# Side-chain substitutions in a minibinder against a Macrococcus AHH domain

The site addressed here, on an AHH domain-containing protein from Macrococcus, poses a mixed chemical problem. Much of it consists of loops, where arginines, lysines and histidines surround an exposed leucine and several glycines. A binder must cover nonpolar surface while accommodating nearby charges and backbone polar groups.

Target sequence: MRFDYGALLHSYVGDPPEWMVRPHAHHIIYKRGLGLEQRRLSKRGQEILRHYGIDPIKGPENLVWAPNIKGLHTAENLRKIVDELDAAHKNGTTKKDITKILKKYGEIAGNWS

Starting minibinder, 65 residues: QTPKEYYEENDYIVWPVVNEMDENIPDEELIRESRKKLEEFPELSPTVVDNIIEGLKRQLAGLDQ

All structures and binding effects described here come from calculation rather than experiment. Each round tests one binder substitution against the parent sequence, meaning the best design up to that point.

## Round 1. V17I

V17I, in binder helix 1, leaves predicted binding essentially unchanged. Valine only grazes target R2, and isoleucine does the same, so the extra methylene appears to find little to cover. The starting design remains the parent sequence.

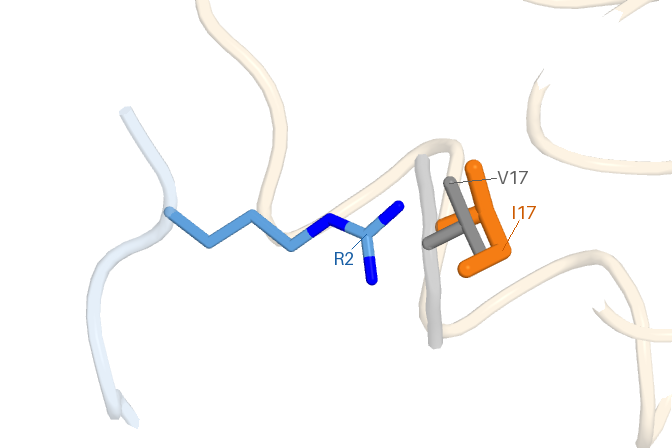
V17I near target R2, with the old side chain in gray, the new one in orange and target residues in blue, as in all close-ups. Each close-up shows one of several predicted models, with close polar atoms joined by dashes; the text follows the consensus of the predictions, so the two can differ.

## Round 2. Q59R

Q59R, in helix 3, is predicted to improve binding. Arginine keeps the glutamine's contact with target L34 and adds a hydrogen bond to the backbone of target H73. Its long aliphatic stem and hydrogen-bond-donating tip plausibly suit a leucine bordered by exposed backbone. Elsewhere, binder D11 also gains a hydrogen bond to H73. Q59R enters the parent sequence.

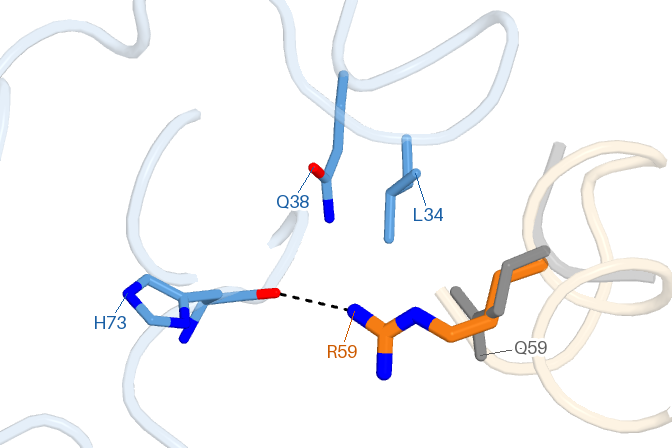
Q59R with target L34, Q38 and H73.

## Round 3. L56R

L56R, also in helix 3, is predicted to impair binding severely. The leucine rests against target L34, whereas the arginine variant cannot be placed reliably on the target. A charged group probably fits poorly into this nonpolar contact, and it may also disturb the binder's own packing. L56 is retained.

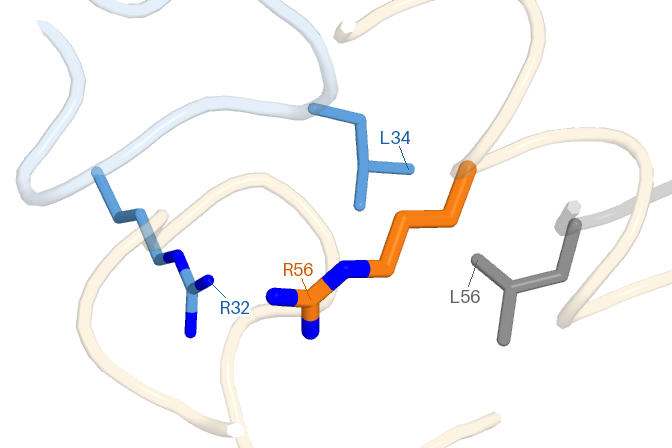
L56R laid onto the parent's pose, with target R32 and L34.

## Round 4. D22E

The calculation is indifferent to D22E, in the loop after helix 1. Both acids make only glancing contact with target M1, K31 and R32, and the longer one forms no salt bridge despite the nearby positive charges. The parent sequence keeps D22.

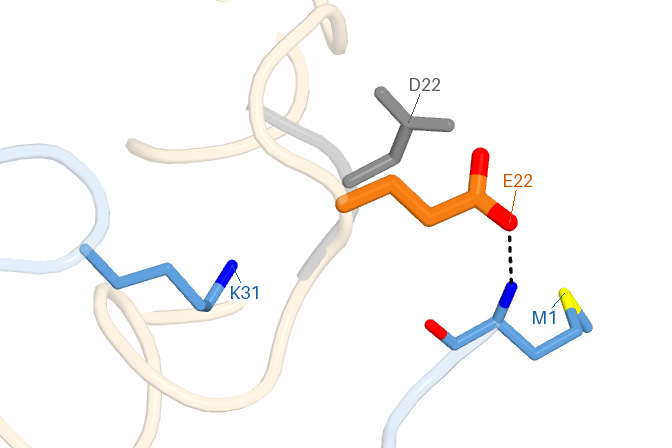
D22E with target M1 and K31.

## Round 5. E20A

Predicted binding is about the same with E20A, in the same loop. Alanine gives up the glutamate's packing against target R2 but preserves the backbone-to-backbone hydrogen bond with target F3. The main chain may therefore matter more than the side chain here. The substitution is not adopted.

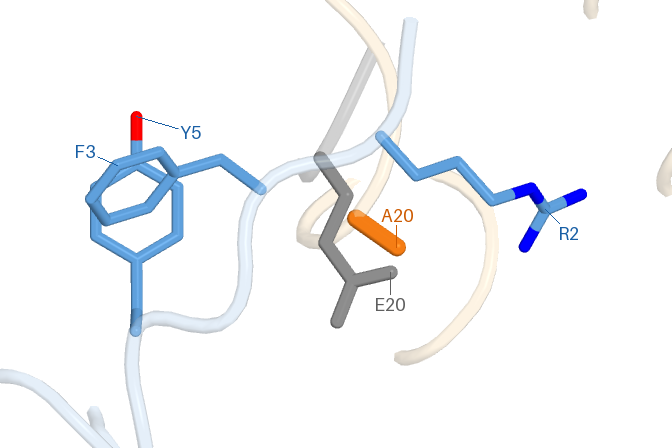
E20A with target R2, F3 and Y5.

## Round 6. E8Q

E8Q, in helix 1, is disfavored by the calculation. Glutamate lies against target K70 and forms a salt bridge with it, while glutamine scarcely reaches the lysine. Because the two side chains are similar in size, the missing charge is the likely cause, although binder D11 and R59 also lose their hydrogen bonds to target H73. E8 stays.

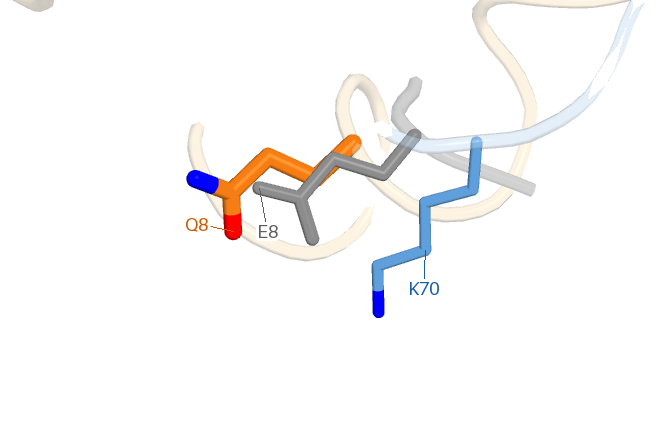
E8Q with target K70.

## Round 7. N19Y

Predicted binding is far weaker with N19Y, at the end of helix 1. The asparagine hydrogen-bonds to target H27 and, through its backbone, to target K31. With tyrosine, no dependable arrangement of the complex emerges. The ring is probably too bulky for a position that holds a compact amide, and N19 is kept.

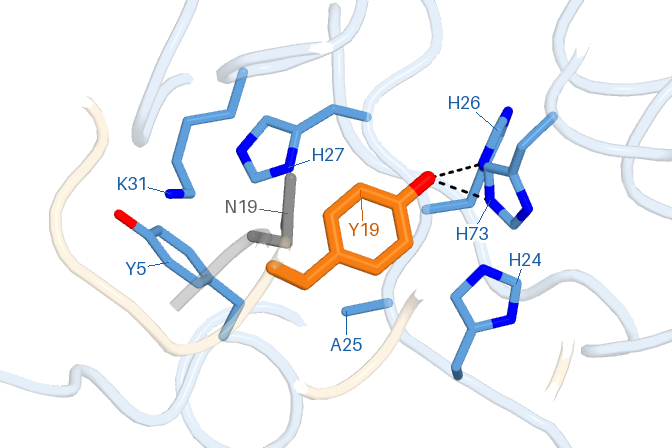
N19Y with target Y5, H24, A25, H26, H27, K31 and H73.

## Round 8. D22W

The loop substitution D22W is computed to be unfavorable. Where aspartate hardly engages the target, tryptophan lies against target M1 and R2 and makes a backbone hydrogen bond to K31. However, binder D11 and R59 lose their hydrogen bonds to target H73. Accommodating the indole may shift the binder at a cost that exceeds the local gain. D22 remains.

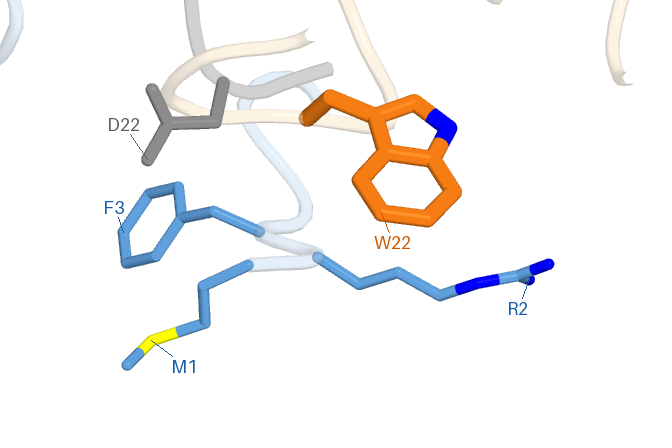
D22W with target M1, R2 and F3, with the old binder laid onto the new pose.

## Round 9. W15Q

W15Q, in helix 1, has no clear effect on predicted binding. Tryptophan covers target Y30, G33, L34 and H73 and hydrogen-bonds to H73, whereas glutamine keeps only the packing against H73. Gains elsewhere, including a salt bridge from binder E20 to target R2, may compensate, but the contacts do not fully explain this tolerance. The parent sequence retains W15.

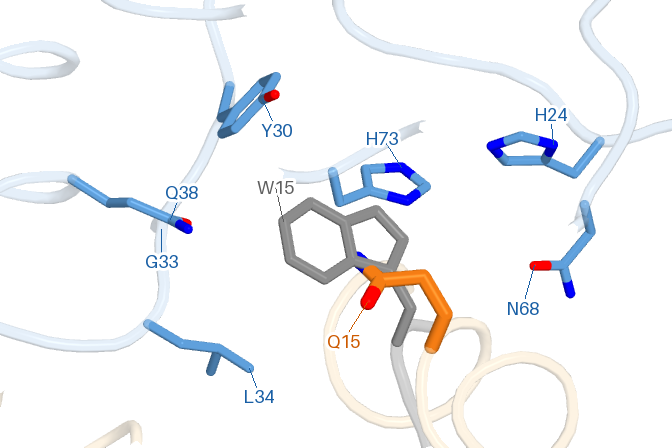
W15Q with target H24, Y30, G33, L34, Q38, N68 and H73.

## Round 10. R59S

R59S, in helix 3, is predicted to weaken binding greatly. The packing against target L34 and the hydrogen bond to the H73 backbone both disappear, leaving a main-chain hydrogen bond with target L36. Serine is presumably too short to cover the leucine as glutamine and arginine do. R59 is retained.

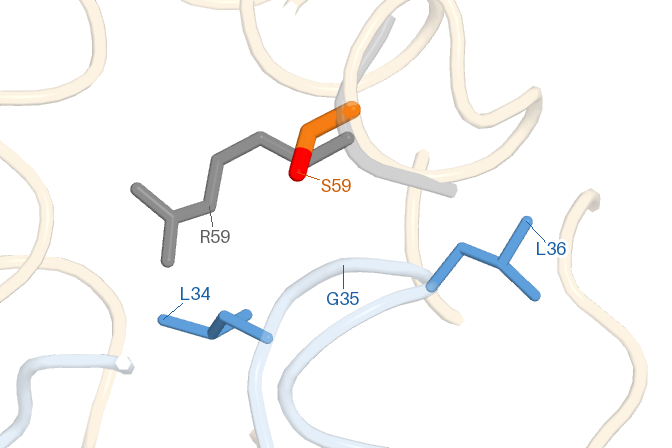
R59S with target L34, G35 and L36, with the old binder laid onto the new pose.

## Round 11. Y7F

Y7F, in helix 1, is computed to be roughly neutral. Either ring sits against target L34, which suggests that the tyrosine hydroxyl contributes little to this nonpolar contact. The substitution is not carried forward.

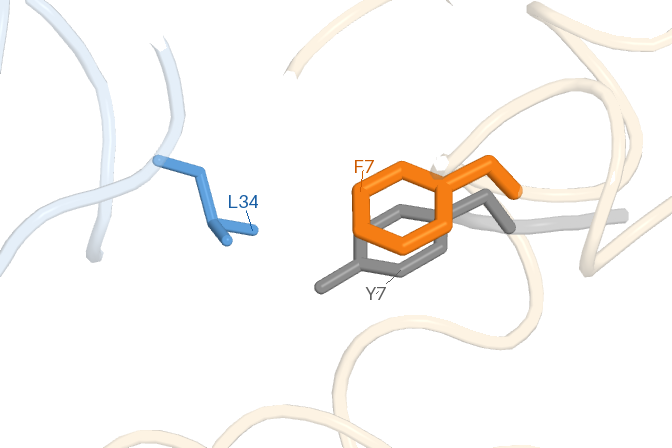
Y7F with target L34.

## Round 12. I25R

I25R, in the loop before helix 2, is predicted to impair binding. Isoleucine only brushes target R32, while the arginine makes a backbone hydrogen bond to it. The substitution also brings a positive charge near R32, and repulsion may outweigh that bond. Elsewhere, binder D11 and W15 lose their hydrogen bonds to target H73. I25 stays.

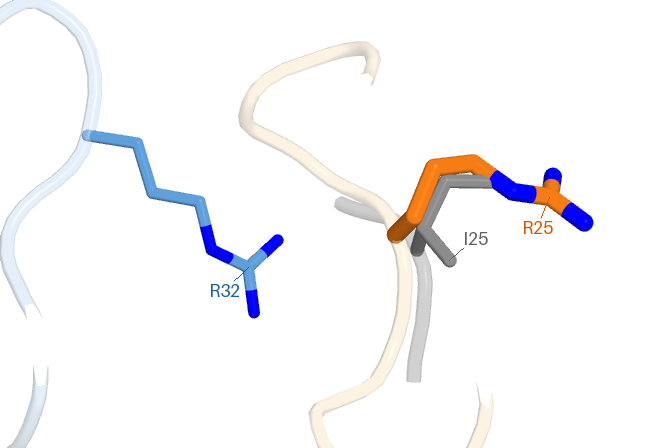
I25R with target R32.

## Round 13. M21V

The calculation disfavors M21V, in the same loop. The backbone hydrogen bond to target K31 survives, but valine loses the methionine's contact with target R2. A short, branched side chain probably cannot follow the arginine's stem as a long, flexible one can. The parent sequence keeps M21.

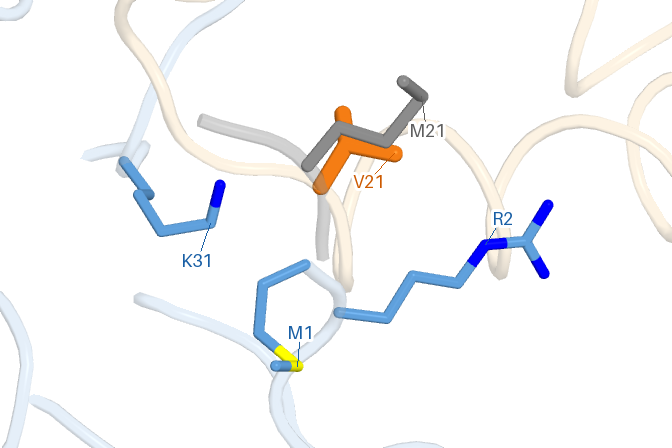
M21V with target M1, R2 and K31.

## Round 14. I25E

With the loop substitution I25E, predicted binding is little changed. Glutamate replaces the isoleucine's slight contact with the same backbone hydrogen bond to target R32 that arginine makes, and forms no salt bridge. The comparison suggests that positive charge is penalized here, while negative charge brings no net benefit. I25 is again retained.

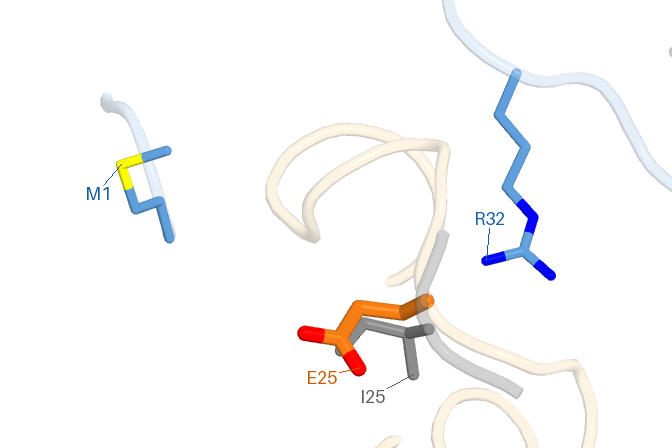
I25E with target M1 and R32.

## Round 15. P16E

P16E, in helix 1, is predicted to strengthen binding. Proline makes only marginal contact with target N68, whereas glutamate forms a salt bridge with target R22. Nearby, binder Y12 gains contact with target I69 and K70, and D11 exchanges its hydrogen bond to target H73 for one to the G71 backbone. The charge pair is a likely contributor, and removing a proline may also regularize the helix. P16E joins Q59R in the parent sequence.

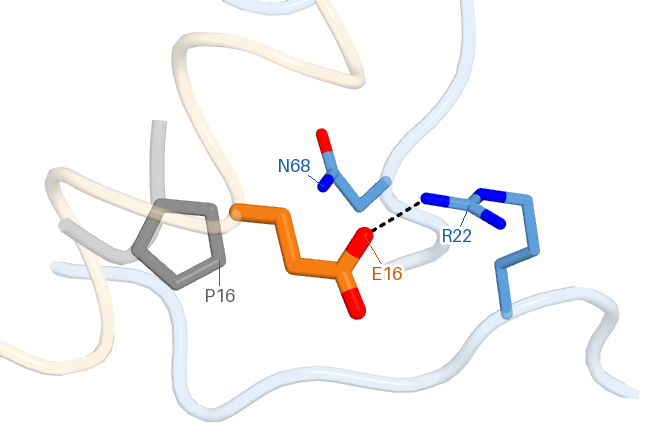
P16E with target R22 and N68.

## Round 16. Q65W

Predicted binding is weaker with Q65W, at the binder's C terminus. The glutamine lies along target G35 and E37 and hydrogen-bonds to the backbone of L36 and E37. Tryptophan makes no persistent contact with the target. This exposed backbone seems better served by a flexible polar residue than by a large ring, and Q65 is kept.

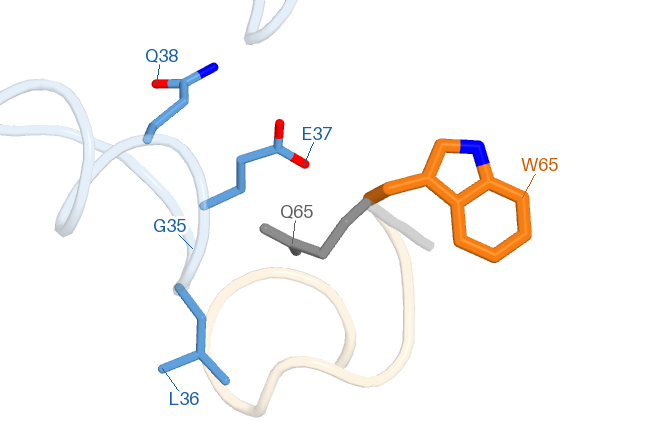
Q65W with target G35, L36, E37 and Q38.

## Round 17. R59H

R59H, in helix 3, is computed to be unfavorable. In the current parent sequence, arginine contacts target L34. Histidine does so too and adds a hydrogen bond to the L34 backbone, but binder Q65 loses its contact with target G35 and its hydrogen bond to L36. Arginine's advantage over glutamine, serine and histidine may reflect reach and charge more than any single bond. R59 remains.

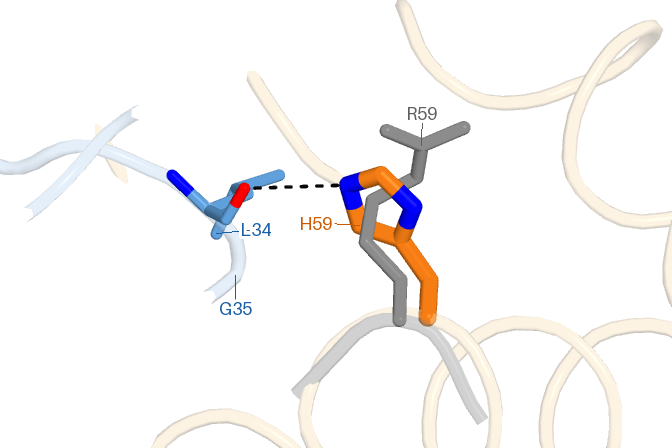
R59H with target L34 and G35.

## Round 18. V18T

V18T, in helix 1, is favored by the calculation. Valine touches target L34 and makes a backbone hydrogen bond to target K31, whereas threonine only skims both, so the local contacts do not explain the result. Elsewhere, binder V14, W15 and E20 gain contact with target L34, G33 and R2, respectively, while other contacts are lost, including that of R59 with L34. A small repositioning of the helix may be responsible. V18T is adopted.

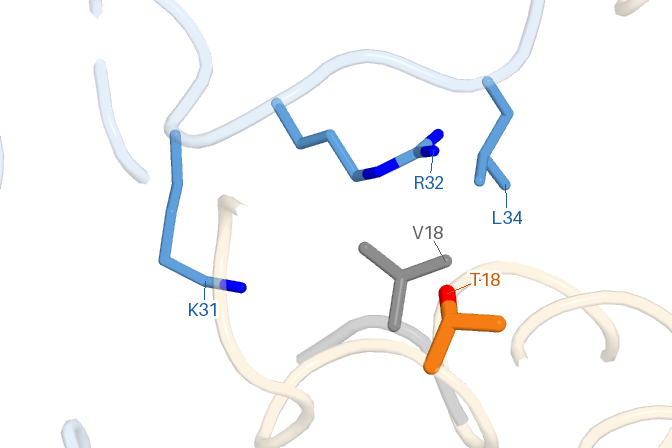
V18T with target K31, R32 and L34.

## Final design and preferences of the target

The best design overall carries P16E, V18T and Q59R. Its predicted binding is far stronger than that of the starting design, and its interface is modelled with confidence.

Final sequence: QTPKEYYEENDYIVWEVTNEMDENIPDEELIRESRKKLEEFPELSPTVVDNIIEGLKRRLAGLDQ

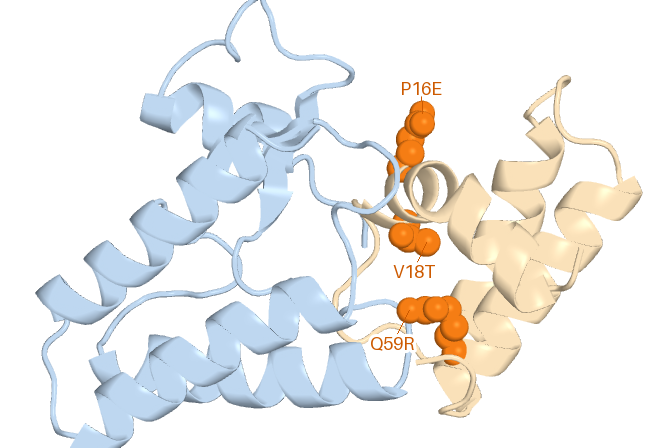
The final complex, with the target in pale blue, the binder in pale orange and the side chains that differ from the start as orange spheres.

The predictions favor acidic side chains facing the target's basic residues. In the final model, binder E16 pairs with R22, E9 with K70, E20 with R2, and D27 with R32 and R39. The calculation also prefers E8 to its neutral amide, although E8's earlier salt bridge is absent from that model. Not every acid matters equally, since E20 can become alanine with little predicted change.

Target L34 is the main nonpolar contact, finally covered by binder V14, W15 and L30, though position 15 tolerates glutamine. Binder Y12 lies across target R22, N68, I69 and K70. Hydrogen bonds to the target's backbone extend the interface, from binder D11 to G71, E20 to F3, R59 to L36 and Q65 to E37.

Among the residues tried, the predictions favor arginine at binder position 59, threonine at 18, a compact amide at 19, long and flexible methionine at 21, nonpolar leucine at 56 and glutamine at 65. They disfavor large aromatics at 19, 22 and 65 and arginine at 25 and 56. The heaviest predicted penalties come from placing a ring at 19, a positive charge at 56 or a short side chain at 59.